The starting design is a 64-residue minibinder with three helices, two of which lie against a pyridoxamine 5'-phosphate oxidase family protein from Nocardioides. All the structures and binding outcomes here are predictions from a model, not measurements.

Target sequence: MAARERALVELATDACWGLLQGSRVGLLAWTAPDGPTVRPVNLAVAGRTITFRTAAGSAMTQQVDDSLVALQVGATDGVERTGWSVLVRGTASVSFSSEEASPAEPWLRGARPVTVTVHAREVTGRVLVDDEGQIPHG

Starting binder: PPPPSESFRVLLVLLRSAVRNGMDPERVREGLARGFGRSPSDVERIFREVREDMRRLLGVRPFD

Structure prediction before any mutation:
Amino acid sequence: MAARERALVELATDACWGLLQGSRVGLLAWTAPDGPTVRPVNLAVAGRTITFRTAAGSAMTQQVDDSLVALQVGATDGVERTGWSVLVRGTASVSFSSEEASPAEPWLRGARPVTVTVHAREVTGRVLVDDEGQIPHG
Amino acid sequence: PPPPSESFRVLLVLLRSAVRNGMDPERVREGLARGFGRSPSDVERIFREVREDMRRLLGVRPFD
């Protein structure tokens, strides 16, 4: 009788970009003066260009420009005990804009927006699936 | 018949997640087709089947 396990399967680069392009929210990570920091961001991914907008006066704007960042998207399913994640490692650059926040950007209400571009250097992804009866050696 | 490949099982996990989480279906399906070496129409067919299966499950699934 086989023991059921779950496997982590690496994703091809095109699949990673497909998942990024379909995602609306990601977690941006960077090193702040008081340690590692993670914040949710509303993504716009067009082709292989990753951007999001944030407030000009935010700590994020001041800390990520020309700096190493990570961006993660993903989802889990507690019922099926599956999940996937895509990790982008690279740098961020901040671009100041005269464009005002739109009604579709409530997180920017009352703020001067800036655009952050994440320049991907490495994109990796993994999916957790059932291993369909694999038995651990031992 | 042989069991579904790992590649196909992974694709199913991703398509179910896309349905469940309301991901942009057109962009997800194109990238997944390329990443899994499948035609876009094949992925679209599988996506529709997944979506129908999940609609039935969500509508009739009993509580624990």
């Amino acid at each position: 009788m086989a023991a059921r396990e779950r496997a982590l399967v690496e994703l091809a680069t095109d699949a990673c970009w497909g998942l990024l392009q379909g995602s609306r929210v990601g977690l941006l990570a960077w090193t702040a003066p008081d340690g590692p920091t993670v914040r949710p961001v509303n993504l716009a991914v067009a082709g292989r260009t990753i951007t999001f907008r944030t407030a000009a006066g935010s700590a994020m704007t001041q800390q990520v420009d020309d700096s190493l960042v990570a961006l993660q998207v993903g989802a889990t399913d507690g019922v099926e005990r599956t999940g996937w994640s895509v990790l982008v490692r690279g740098t961020a650059s901040v671009s100041f804009s005269s464009e005002e926040a739109s009604p579709a950007e409530p997180w920017l209400r009352g703020a001067r927006p800036v655009t952050v571009t994440v320049h991907a250097r490495e994109v990796t992804g993994r999916v957790l699936v059932d291993d369909e009866g694999q038995i651990p050696h031992g | 018949p042989p069991p579904p490949s790992e590649s196909f099982r992974v694709l199913l996990v991703l398509l179910r997640s896309a349905v469940r989480n309301g991901m942009d279906p057109e962009r997800v399906r194109e990238g997944l087709a390329r990443g899994f070496g499948r035609s876009p129409s094949d992925v679209e067919r599988i996506f529709r089947e997944v979506r129908e299966d999940m609609r039935r499950l969500l509508g009739v699934r009993p509580f624990d």

The binder's first helix sets V10, V13 and L14 on a largely hydrophobic surface formed by target V9, L19, T82, W84, V127 and V129. Further along that helix, S17 hydrogen-bonds to target W84, and R20 forms salt bridges with target D77 and E80. In the following loop, binder M23 rests against target L19, G22 and W84, while binder D24 makes a backbone-to-backbone hydrogen bond with target G22.

The second helix runs alongside a target helix. Binder R27 lies against target Q21 and hydrogen-bonds to the backbone of target V45, binder L32 meets target A15, and binder R34 pairs with target D14. This design is the first template, and any mutant that improves on the template replaces it. Substitutions always refer to the binder.

## Mutant 1

With V10W, L14F, M23Q and G31H, the binder underperforms badly in silico. The model cannot place it reliably, so there are no new contacts to read. Binder V10 and L14 normally sit on the hydrophobic surface, and G31 skims the target helix. Rings at all three positions could crowd the interface, while glutamine makes the loop contact more polar, but these effects cannot be separated.

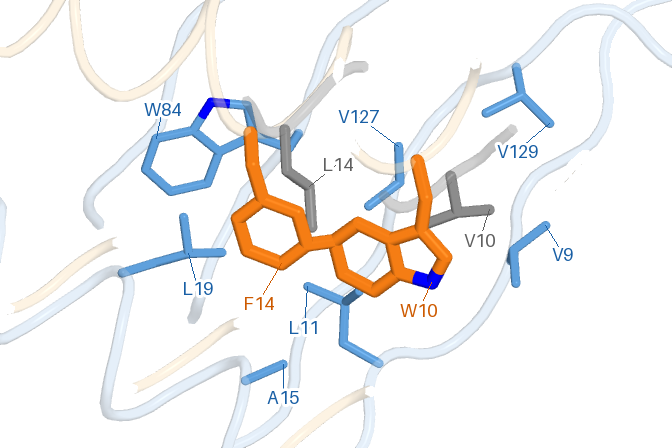
V10W and L14F laid onto the template's pose near target V9, L19, W84 and V127, with old side chains gray, new ones orange and target residues blue. Here and below, any dashes link polar atoms that lie close in one sampled model; the discussion ignores those that don't recur across predictions.

## Mutant 2

The combination R9N, V10Y, R27Q and R34K is far inferior by the score. The tyrosine still covers target V9 and V127 and adds V129, but the polar rim thins out. Binder N9 gives up target E132, Q27 loses the bond to the target V45 backbone, and K34 touches target D14 without a salt bridge. Binder E6 also leaves target V9. The replacements may lack arginine's reach and hydrogen-bonding capacity.

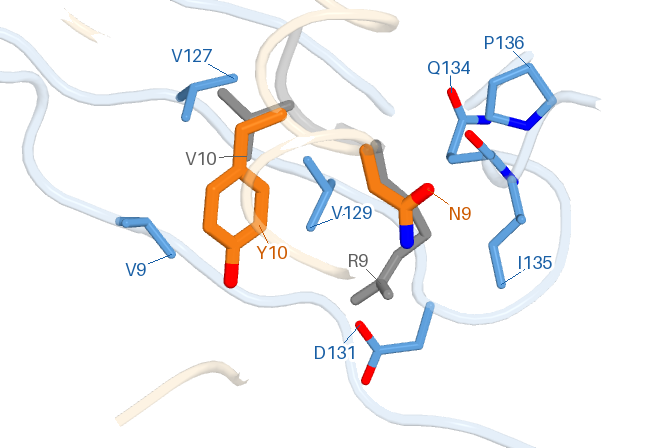
V10Y and R9N beside target V9, V127, V129, Q134 and I135.

## Mutant 3

L57R in the third helix and F63R in the tail together outperform the template in silico, and both are carried forward. Neither original residue has a steady hold on the target. Binder R57 now makes a salt bridge with target E80, whereas R63 stays free. Added positive charge plausibly suits this acidic edge, although neither substitution is tested alone.

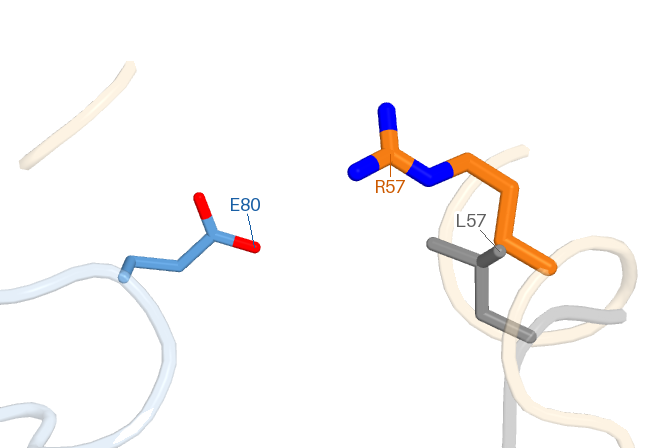
L57R with target E80.

## Mutant 4

V13I, M23L, R27H and F36L leave the design about level by the score, so the template stays. Binder I13 keeps the valine's partners, target T82, V127 and V129, and H27 still lies against target Q21. Binder L23 holds target G22 and W84 but not L19, and L36 lets go of target A15. The bridge from binder R57 to target E80 also disappears. Apparently some peripheral losses are tolerable while the central packing survives.

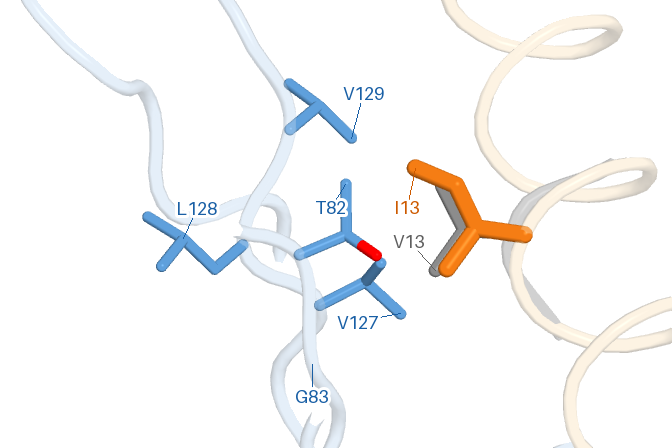
V13I against target T82, V127 and V129.

## Mutant 5

Next come L14I, S17D, R20Q and G31A, which underperform by a wide margin in silico. No dependable pose emerges. In the template, binder S17 bonds to target W84 and R20 pairs with target D77. Adding a carboxylate while removing a positive charge near that acidic residue could be costly, though the reshaped side chain at position 14 and the methyl at 31 may also contribute.

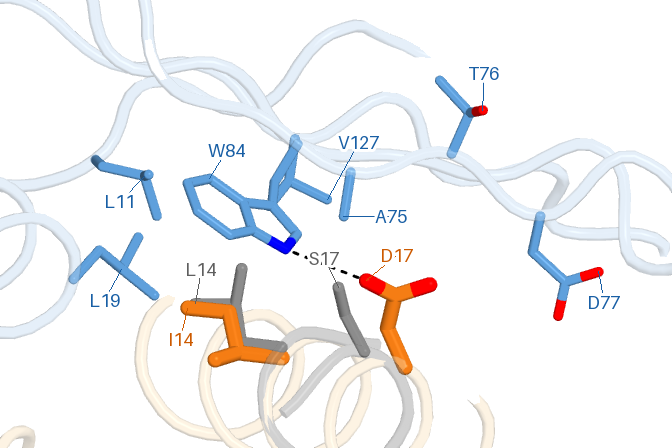
L14I and S17D near target L19, D77, W84 and V127.

## Mutant 6

The mutant carrying P3S, S5A, E6Q and V19I is superior by the score and becomes the template. Binder Q6 rests on target V9 just as the glutamate does, and the other three positions make no lasting contact. Elsewhere, binder P2 gains target V9 and R20 loses some packing against target D77. The contacts do not really explain the gain. Alanine's helix preference, or less negative charge facing an acidic target, might help.

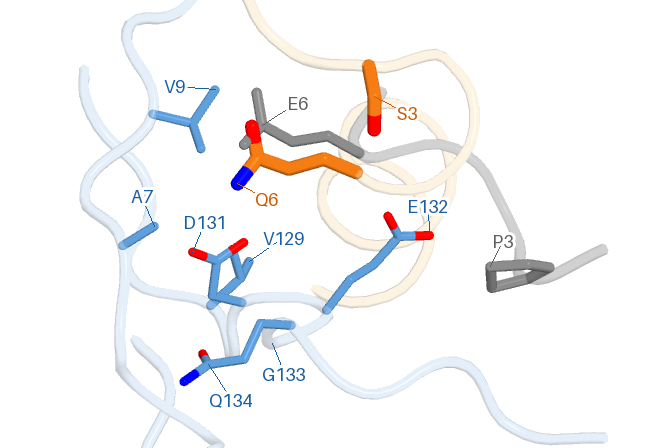
E6Q and P3S near target A7, V9, D131 and E132.

## Mutant 7

S3D, A5T, N21Q and G31A make a design that is much inferior by the score. Binder positions 3 and 5 remain off the target, and Q21 and A31 only graze it. The clearer changes are nearby: binder D24 and R27 lose their bonds to the backbone of target G22 and V45, and M23 leaves target L19, although R34 regains its bridge to target D14. This suggests that the loop and second helix sit differently.

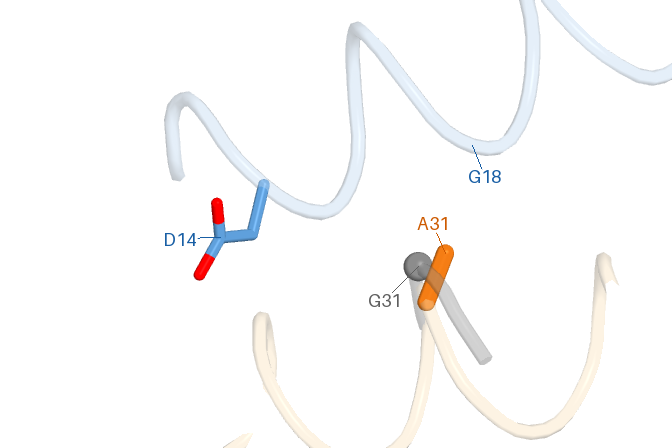
G31A opposite target D14 and G18.

## Mutant 8

In silico, the set S3L, N21W, G22A and R27N underperforms heavily. Its placement on the target is uncertain. In the template, the backbone of binder G22 bonds to target R24, and binder R27 reaches the backbone of target Q21 and V45. Asparagine is probably too short to do the same, and a bulky tryptophan beside a lost glycine could distort the turn between the helices.

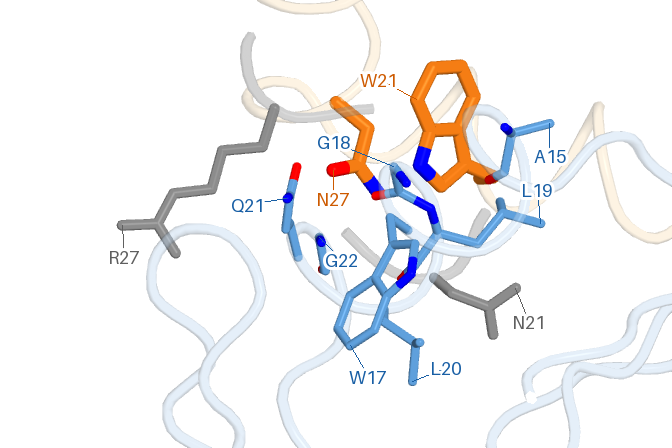
R27N and N21W laid onto the template's pose near target G18, L19, Q21 and G22.

## Mutant 9

Pairing R9L with S17N proves far inferior by the score. Leucine cannot reproduce the arginine's hydrogen bond to the backbone of target D130, and settles against target Q134 instead. Binder N17 touches target W84 but lacks the serine's hydrogen bond. The bonds from binder D24 and R27 to target G22 and V45 go too. Trading directional bonds for simple packing seems a poor exchange here, whichever substitution is mainly responsible.

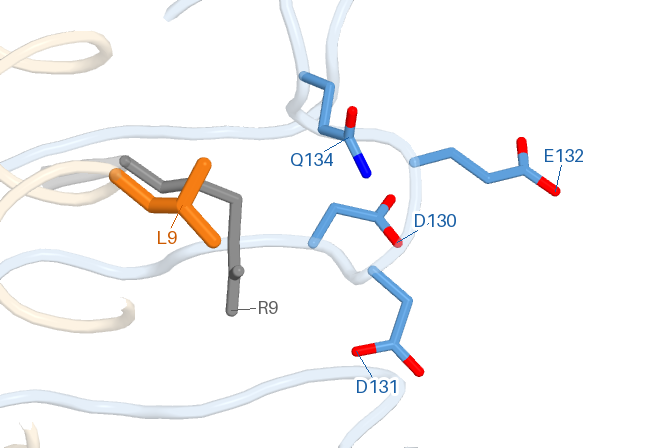
R9L beside target D130, D131, E132 and Q134.

## Mutant 10

Q6M, L14Y, R27Q and F36H together greatly underperform the template in silico. The model finds no convincing way to seat this mutant. Tyrosine would bring a large ring and a hydroxyl among target L19, W84 and V127, and glutamine may fall short of the target backbone that binder R27 reaches. Both explanations rest on the template's contacts alone.

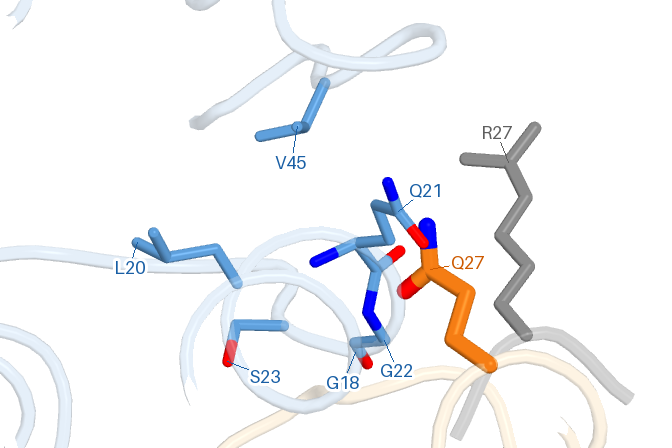
R27Q laid onto the template's pose near target Q21, G22 and V45.

## Mutant 11

With L14I, R27L, G31V and L32M, the design is inferior by the score, and by a long way. Binder I14 retains the leucine's partners, and V31 now presses on target G18. However, binder L27 offers no side-chain hydrogen bonds, M32 loses target A15, and M23 comes away from target L19 and W84. Valine in place of glycine may wedge the helices of binder and target apart, though it is not isolated here.

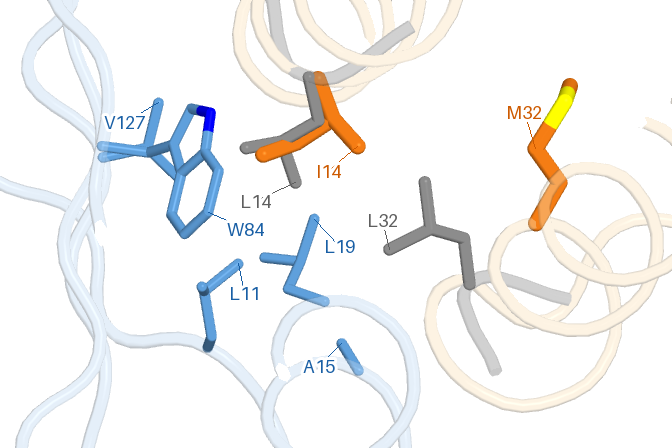
L14I and L32M near target A15, L19, W84 and V127.

## Mutant 12

A18V alone outperforms the template in silico and is carried forward. Neither alanine nor valine at this first-helix position makes steady contact with the target, but binder V28 in the second helix now meets target G18. The benefit therefore looks indirect. The larger side chain may improve packing within the binder and adjust how the second helix is presented.

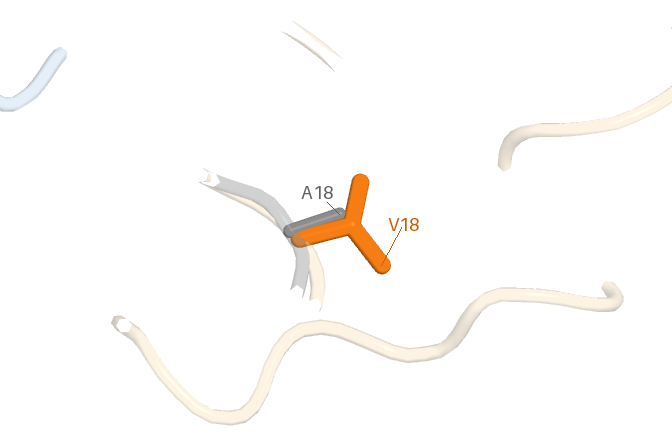
A18V, with no target residue close enough to be drawn.

## Mutant 13

Changing only V10A gives a result roughly equivalent by the score, and the template keeps its valine. Alanine still touches target V9 and V127, though not V129. Binder Q6 loses target V9 and V13 loses target V129, while R9 trades its bond to target D130 for packing on V129, and F36 picks up target L11. The neighbors seem able to compensate for a smaller side chain.

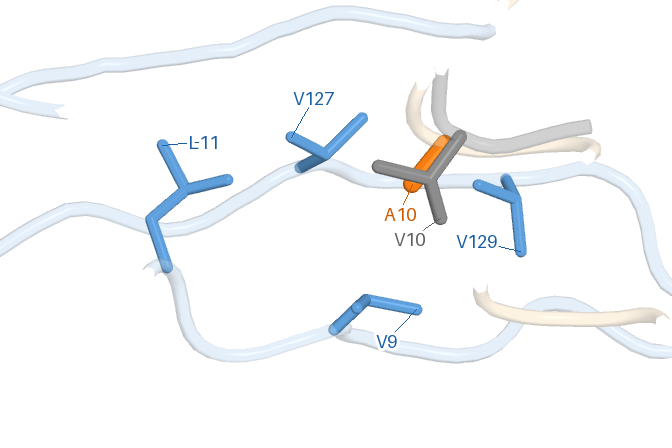
V10A among target V9, L11, V127 and V129.

## Mutant 14

L14D with R34E underperforms severely in silico. There is no trustworthy pose, but the template suggests two reasons. Aspartate would bury a charge among target L19, W84 and V127, and glutamate would put a negative charge beside target D14, where the arginine normally lies. Either could be enough.

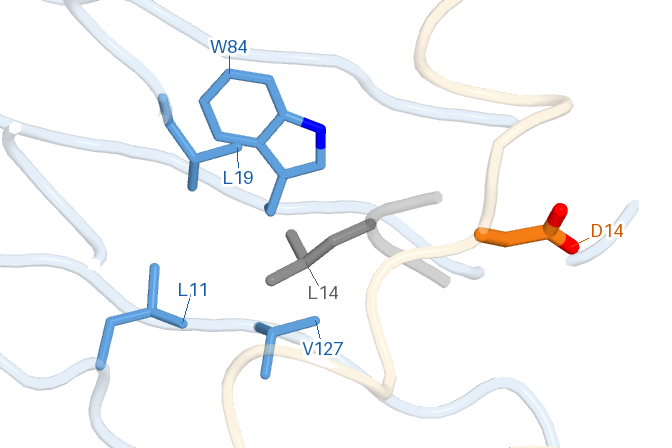
L14D near target L11, L19, W84 and V127.

## Mutant 15

The substitutions S3Y, Q6F, L32N and F36L leave the binder far inferior by the score. Binder Y3 stays off the target, and F6 contacts target Q134 in place of V9, which binder P2 also loses. On the second helix, N32 keeps target A15 but not L19, and L36 disengages. Binder M23 loses target L19 too, and R27 its bond to target V45. Poorer hydrophobic cover of the target helix is one plausible cause.

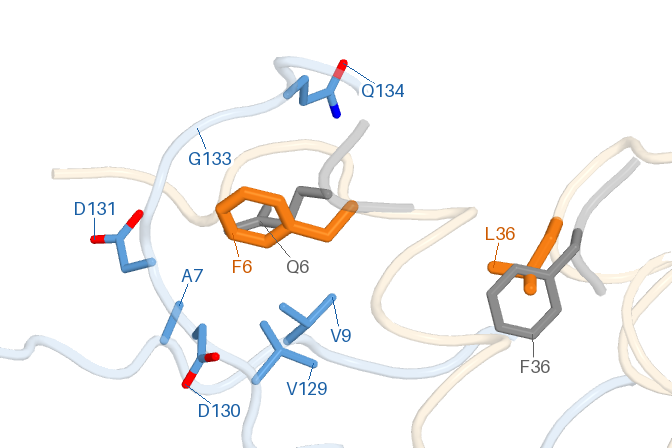
Q6F and F36L, with target V9, V129, D131 and Q134 among the residues drawn.

## Mutant 16

A5F, R9K, R20F and R27Y yield a mutant that strongly underperforms in silico. Binder K9 preserves the arginine's bonds to target D130 and D131, and F5 gains target Q134. In contrast, binder F20 abandons the salt bridge with target D77, Y27 keeps target Q21 without bonding to V45, and L32 loses target L19. These losses look more likely to matter than the lysine.

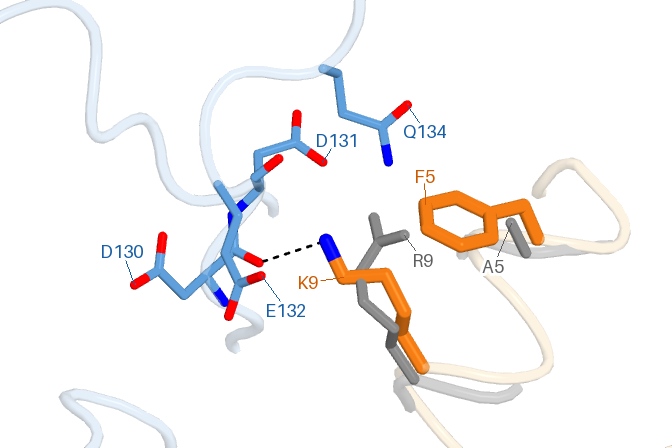
R9K and A5F beside target D130, D131 and Q134.

## Mutant 17

On its own, L14F is greatly inferior by the score. Phenylalanine keeps target L19, W84 and V127 and even adds L11. Yet binder R9 loses its bridge to target D131, V13 loses target V129, and V28 loses target G18. With losses on both helices, the ring appears too large to let the rest of the binder settle. It may also have contributed to the outcome of mutant 1.

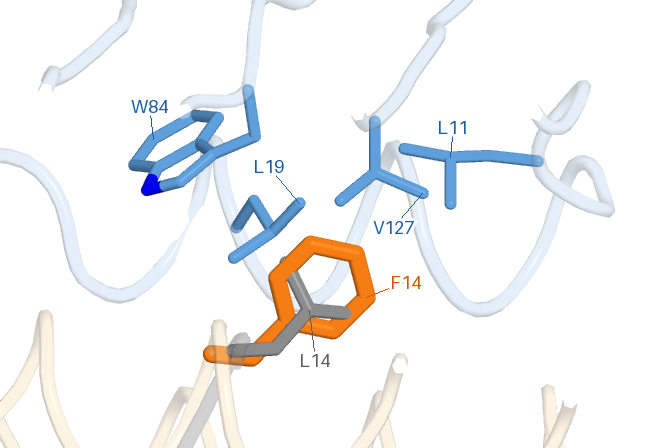
L14F among target L11, L19, W84 and V127.

## The resulting design

The best design is mutant 12, which carries P3S, S5A, E6Q, A18V, V19I, L57R and F63R. It far outperforms the start in silico, and its interface is predicted with confidence. All these substitutions lie outside the central contacts, and only Q6 steadily touches the target in the final model.

Final binder: PPSPAQSFRVLLVLLRSVIRNGMDPERVREGLARGFGRSPSDVERIFREVREDMRRRLGVRPRD

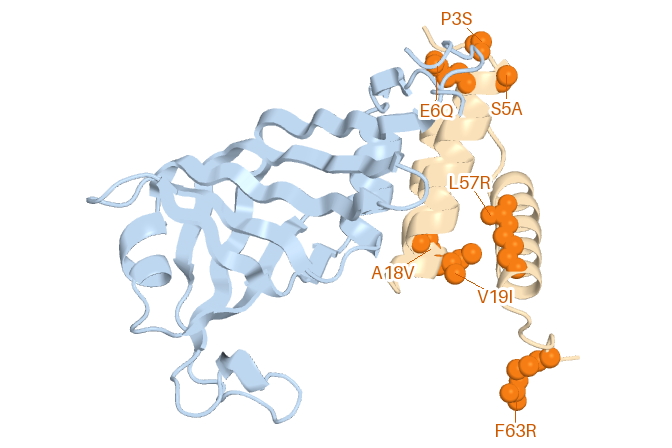
The final complex, with the target pale blue, the binder pale orange and side chains that differ from the start as orange spheres.

## What the target wants

The predictions favor modest aliphatic side chains along the first helix. Leucine is preferred at binder position 14, against target L19, W84 and V127: every mutant replacing it fares much worse, although only phenylalanine is tested alone. Position 10 accepts valine or alanine, and position 13 appears to accept valine or isoleucine. Hydrophobic residues at binder 23 and 32 cover the target helix, with glycine favored at 31, where the approach is close. Valine at 18 seems to help from within the binder.

Around that core, the predictions favor serine at binder 17 to bond with target W84, and long, positive side chains at 9, 20 and 34, facing target D131, D77 and D14 respectively. Binder D24 and R27 secure the target backbone at G22 and V45, although histidine at 27 is tolerated in one combination. These polar preferences come from grouped substitutions and are less certain. On the computed evidence, the things to avoid are rings or charge at position 14, added bulk at 31, acidic residues facing the target's carboxylates, and swaps that sacrifice the rim's hydrogen bonds for extra packing.